# Substitutions in a minibinder against L-2-amino-thiazoline-4-carboxylic acid hydrolase

The surface covered by this 68-residue minibinder was almost entirely helical, mixing aliphatic side chains with arginines and acidic residues. It belongs to L-2-amino-thiazoline-4-carboxylic acid hydrolase from Sandaracinus amylolyticus. All structures and binding outcomes here were computed, not measured.

Target: MEHLREDVEEILFRLAERAEHDPVLRARIVRGVRLAMRVAITEQKTLGRDRVLRELTATANRWARWRAPRLARALSIDVQDMGDLGRIQDWEDRVTCVTGHWVLREREVAEKHETACPFADLATHEPRICTELVHSLETETFRALNPRYRLVPLTRLLSKGDHACVFRHELSG

Starting binder: DDDSVDELMKKLLKALKSMGLYDKLVKVIKKVAKKYGDEDLDDEDIQVIVVALLVVFASDDLIDDITK

The two are predicted to dock like this:
Amino acid sequence: MEHLREDVEEILFRLAERAEHDPVLRARIVRGVRLAMRVAITEQKTLGRDRVLRELTATANRWARWRAPRLARALSIDVQDMGDLGRIQDWEDRVTCVTGHWVLREREVAEKHETACPFADLATHEPRICTELVHSLETETFRALNPRYRLVPLTRLLSKGDHACVFRHELSG
Amino acid sequence: DDDSVDELMKKLLKALKSMGLYDKLVKVIKKVAKKYGDEDLDDEDIQVIVVALLVVFASDDLIDDITK
Repeated sequence: MEHLREDVEEILFRLAERAEHDPVLRARIVRGVRLAMRVAITEQKTLGRDRVLRELTATANRWARWRAPRLARALSIDVQDMGDLGRIQDWEDRVTCVTGHWVLREREVAEKHETACPFADLATHEPRICTELVHSLETETFRALNPRYRLVPLTRLLSKGDHACVFRHELSG
Repeated sequence: DDDSVDELMKKLLKALKSMGLYDKLVKVIKKVAKKYGDEDLDDEDIQVIVVALLVVFASDDLIDDITK
């Protein structure tokens, strides 16, 4: 499987790029991510919650580091500007049907509020998918582009009954 | 382009089938889909789900354990 990893990453990235302009494929990606989450929630009962979350997070971090330079190039990102780096989150949200808006978008700090997420109902069953896996995925994506990057811990989440998932991005290091 | 991602997908699926892993992954997908009432999956849905599973479960040990 390790020898296929880059092929799988390439396929997912190209499907995601195509999905930006193909709503049928976008719906398939959402359904696919939802089912992968369901597999994870099911299997943690047998294989152990900590093990599953640790291994999924490690995999997500490899995906983050692989995709980050490709996203920065594809989107022509100014990596010194947090507001511009935020265009990567905008791309992710377009591809996965997440609705949100920026309440702050500056050079050193930006804050996006995601108000609808097709995965929030599943995240209710395993909140650490958001607080650990997603947090790590986003942190590693942006840190691959700017080592000053920090993502504030995700404490306001749709899956917890909050009005939005609040992503506060900082270039602070 | 579109044609090149389709060719990469065909290559991946052929490799997974020759390893005996594709059918095991499809069994996991259909088992979980049935549990959650999400059973109306066409072949293209299954292929995207397989890719999603492989990105998420890229550890060889974890893949082996979920497919047993």

## K11E, L13F and E44W

Binder K11 grazed target D7, binder L13 had no steady contact, and binder E44 formed a salt bridge with target R28. The variant was predicted to bind about as well as the starting design and was set aside. The tryptophan lay against target L25 and R28, perhaps offsetting the lost charge pair with nonpolar contact.

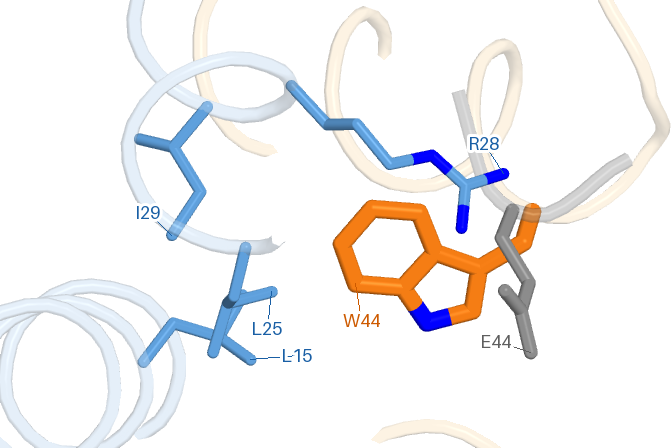
E44W near target L15, L25, R28 and I29, with the old side chain gray, the new one orange and target residues blue. Only one of the repeated predictions is pictured each time, with dashes for its possible hydrogen bonds; the text follows the consensus of the predictions, so the two can differ.

## L12I and F57E

Binder L12, in helix 1, touched target L4, V8 and I11, while loop residue F57 covered target V39, A40 and L56. Predicted binding was on par with the start. The isoleucine traded target L4 for D7, and the glutamate hydrogen-bonded to the target's A40 backbone, suggesting that the aromatic ring was replaceable.

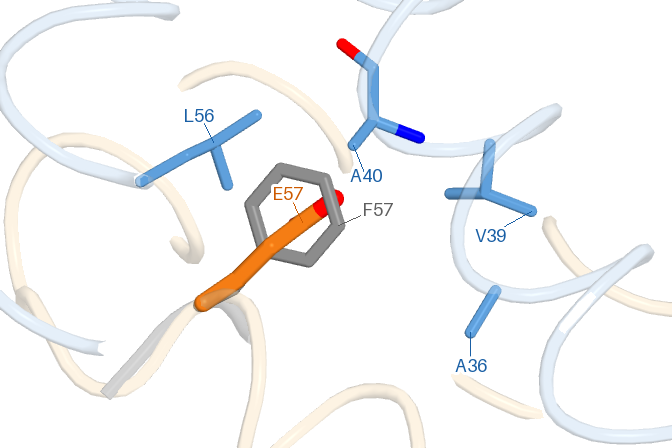
F57E beside target A36, V39, A40 and L56.

## Y36F and V48I

Binder Y36, in helix 2, rested against target R38, and V48, in binder helix 3, against target R28 and I29. Modelled binding resembled that of the start. Both new side chains kept the same partners, as might be expected of conservative substitutions.

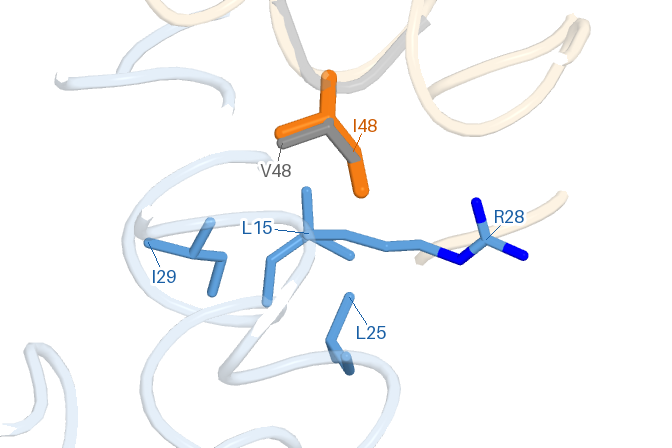
V48I beside target L15, L25, R28 and I29.

## M19L and L54T

Binder M19 touched target H3, and L54, in binder helix 3, bridged target M1 and V8. The predicted interaction suffered. The new leucine only brushed target M1 and L4, and the threonine kept just target V8. Thinner coverage of the target's N-terminus was a plausible cause.

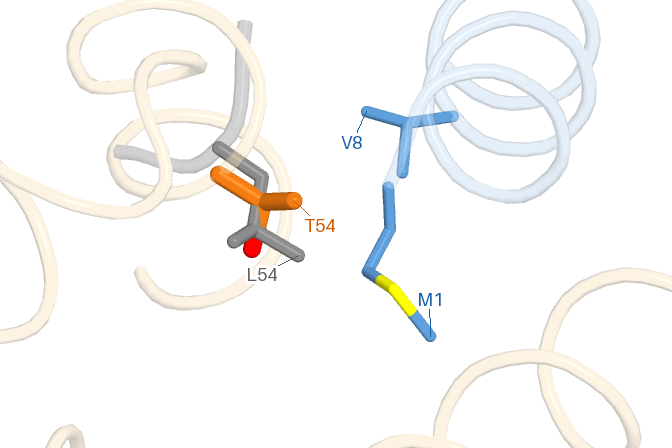
L54T with target M1 and V8.

## D6L, D42E and L54S

Binder D6 and D42 formed salt bridges with target R18 and R28, respectively, and binder L54 touched target M1 and V8. Together, the substitutions sharply lowered predicted affinity. The glutamate kept its bridge, but the leucine had no steady partner and the serine missed target M1. Either loss could have contributed.

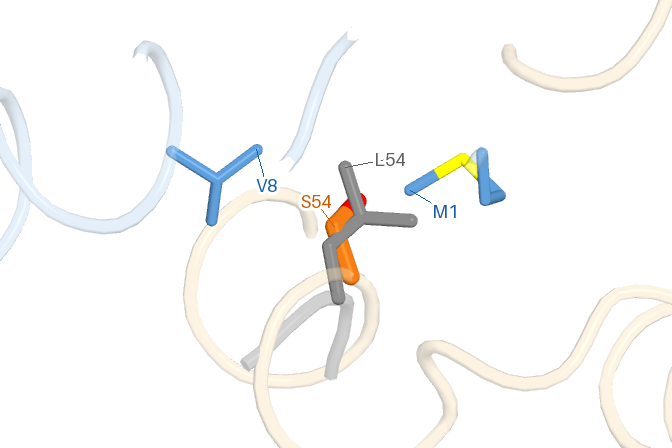
L54S with target M1 and V8.

## Y36D and A58P

Binder Y36 lay along target R38, and loop residue A58 skimmed target T59 and R62. This variant was a weaker predicted binder than the start. The aspartate paired with target R38 and the proline met target T59, but the binder shifted, pulling its V5 off target I11, R14 and L15. Proline's restricted backbone may have contributed.

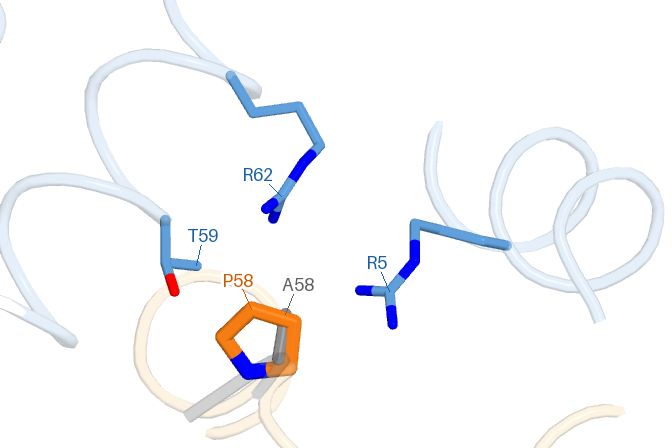
A58P near target R5, T59 and R62.

## L8V and D45E

Binder L8 touched target I11 and R14, while D45, in binder helix 3, formed salt bridges with target R28 and R31. Computed binding was far worse than at the start. The valine no longer reached target R14, and the glutamate bridged only to target R31. With charge unchanged, side-chain length or shape probably mattered.

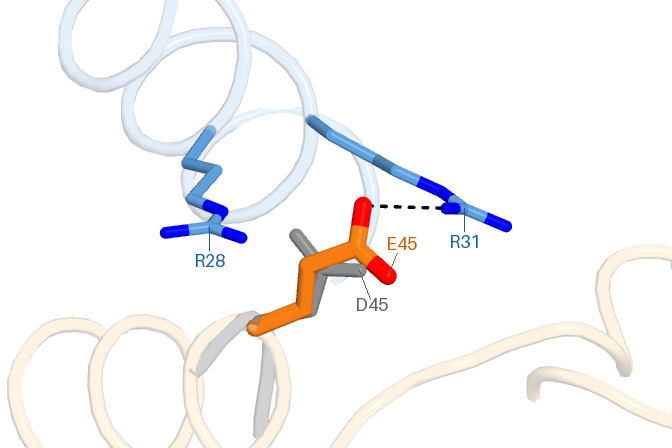
D45E with target R28 and R31.

## D2E and D42Q

The binder's loop aspartates D2 and D42 paired with target R18 and R28, respectively. Predicted binding resembled that of the start, which was still the best design so far. Hydrogen bonds to the same arginines replaced both salt bridges, suggesting that neither charge pair was essential.

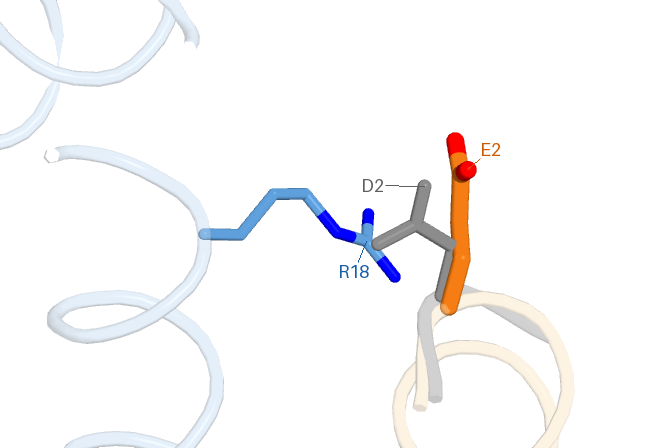
D2E beside target R18.

## D45Q and V48I

Binder D45 paired with target R28 and R31, and binder V48 touched target R28 and I29. The modelled interaction benefited, and both substitutions were carried forward. The glutamine lay against both arginines and hydrogen-bonded to the target's R28 backbone, while the isoleucine kept valine's partners. Since V48I had changed little alongside Y36F, that hydrogen bond was the likelier explanation, although D45Q was never tested alone.

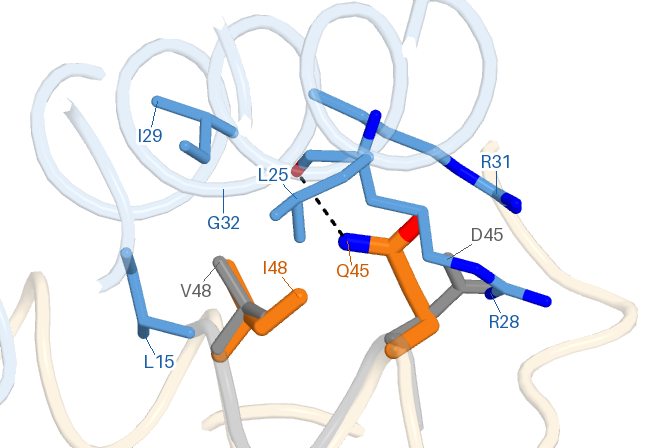
D45Q and V48I near target L25, R28, I29, R31 and G32.

## M19K, Y36S and Q45E

Binder M19 now grazed target M1 and L4, binder Y36 touched target R38, and binder Q45 held the target's R28 backbone. These substitutions lowered predicted affinity relative to the best design so far. The lysine made only glancing contact, and the serine still met target R38. The glutamate gained a salt bridge to target R31 but lost the backbone bond, probably because it lacks glutamine's amide donor.

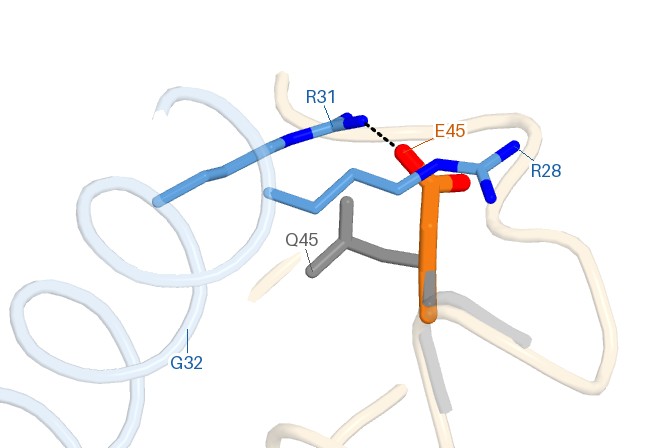
Q45E with target R28, R31 and G32.

## Q45I and D60L

Binder Q45 and D60, the latter in helix 4, hydrogen-bonded to the target backbone at R28 and M1, respectively. The variant was predicted to be a far weaker binder than the best design so far. Both replacements stayed beside their partners without those bonds, and binder L54 lost target M1. Nonpolar contact apparently could not compensate.

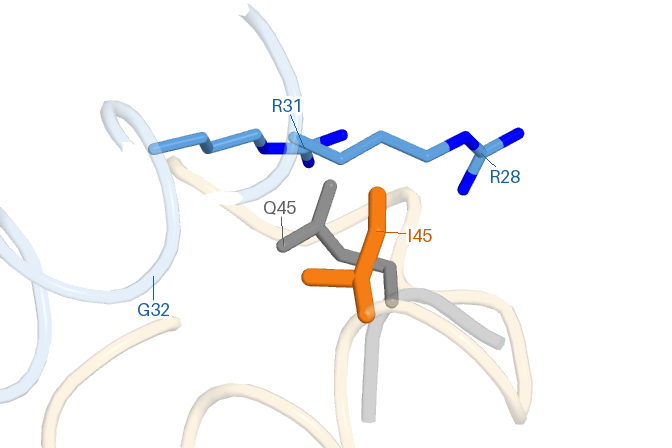
Q45I with target R28, R31 and G32.

## V51A and L62I

Binder V51, in helix 3, touched target I11, and binder L62, in helix 4, touched target E55. Computed binding was on par with the best design so far, so neither substitution was kept. The alanine met target L12 instead, and the isoleucine added target L47 and V52. Contacts lost by binder helix 1 may have cancelled any gain.

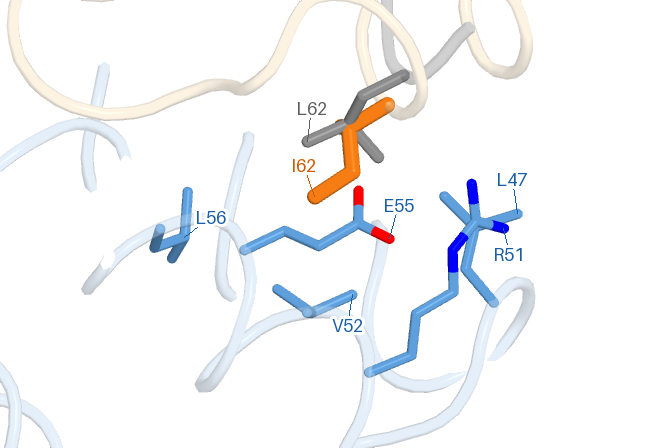
L62I among target L47, R51, V52, E55 and L56.

## D40Y and L62K

Binder loop residue D40 brushed target R31, and binder L62 rested on target E55. Predicted binding resembled that of the best design so far, which stayed in place. The tyrosine leaned on target R31, the lysine met target L47, and the binder shifted. Both positions seemed tolerant of different chemistry.

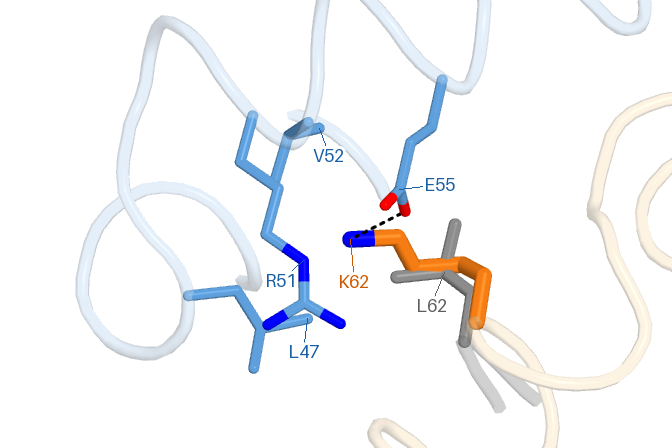
L62K among target L47, R51, V52 and E55.

## V55N and F57I

Binder V55, late in helix 3, touched target L12, and binder F57 covered target V39, A40 and L56. The predicted interaction benefited, and both substitutions were kept. The asparagine reached target L12 and W63, while the isoleucine only skimmed target L56 and T59. Binder A52, V56 and A58 gained contacts with target V33, M37 and T59, respectively, so removing the ring may have let this segment settle closer.

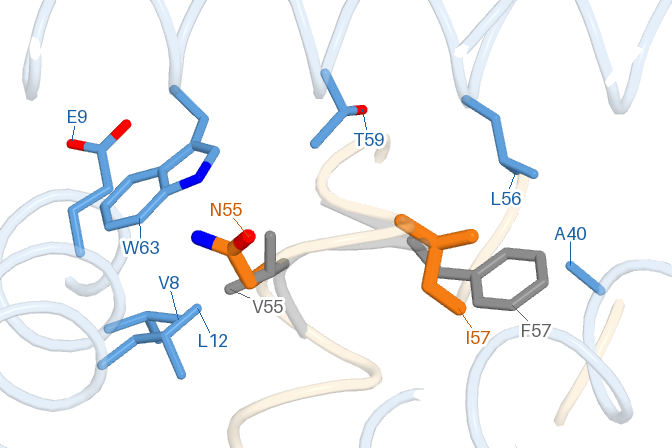
V55N and F57I near target L12, A40, L56, T59 and W63.

## D1S, I49T and A58G

Binder D1 grazed target R14, binder I49 sat against target G32 and L35, and the binder's A58 backbone hydrogen-bonded to target T59. The substitutions raised predicted affinity and were carried forward. The serine and threonine kept the same partners, while the glycine backbone bonded to both target R5 and T59. Added loop flexibility may have helped, but no substitution was isolated.

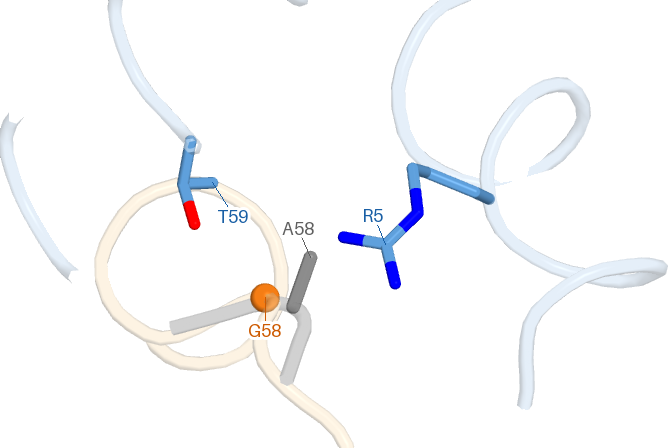
A58G with target R5 and T59.

## D6S, D40E and L53F

Binder D6 paired with target R18, binder D40 brushed target R31, and binder L53 touched target A36 and V39. This variant was predicted to bind about as well as the best design so far and was not kept. The serine lost the salt bridge and the phenylalanine retained only target V39. A backbone hydrogen bond from the glutamate to target R31 possibly compensated.

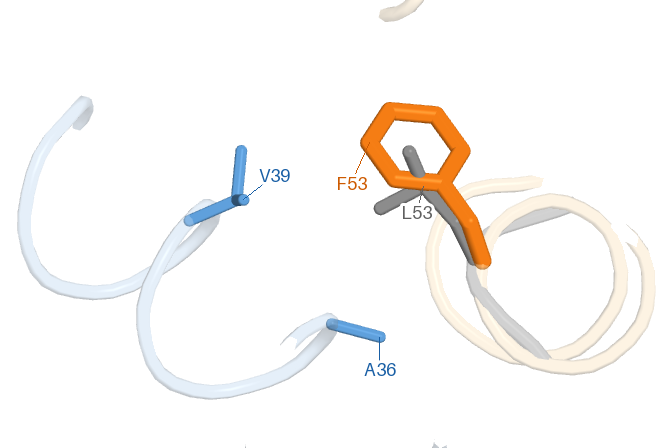
L53F beside target A36 and V39.

## What this target wants from a binder

The best design overall carried D1S, D45Q, V48I, I49T, V55N, F57I and A58G, and was predicted to bind far better than the start.

Final binder: SDDSVDELMKKLLKALKSMGLYDKLVKVIKKVAKKYGDEDLDDEQIQITVVALLNVIGSDDLIDDITK

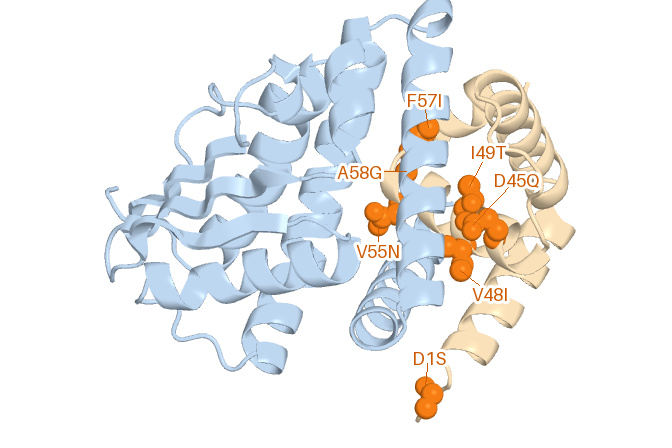
The final complex, with the target pale blue, the binder pale orange and side chains that differ from the start as orange spheres.

The predictions favored a largely aliphatic interface. Binder V5, L8 and L12 covered the target helix around I11, while binder I48, A52, L53 and V56 followed the target from R28 to V39. Acidic residues at binder 38, 42 and 44 met target R31 and R28, although the charges at 42 and 44 appeared replaceable.

They also favored glutamine at binder 45, where an amide could reach the target backbone, and leucine at 54, spanning target M1 and V8. At the end of helix 3, the preferred combination was binder N55, I57 and G58. Binder positions 40 and 62 accepted varied side chains.

The substitutions to avoid were less certain because each came with others. The predictions disfavored variants with glutamate or isoleucine at binder 45, a small polar residue at 54, aspartate or serine in place of the ring at 36, or proline at 58.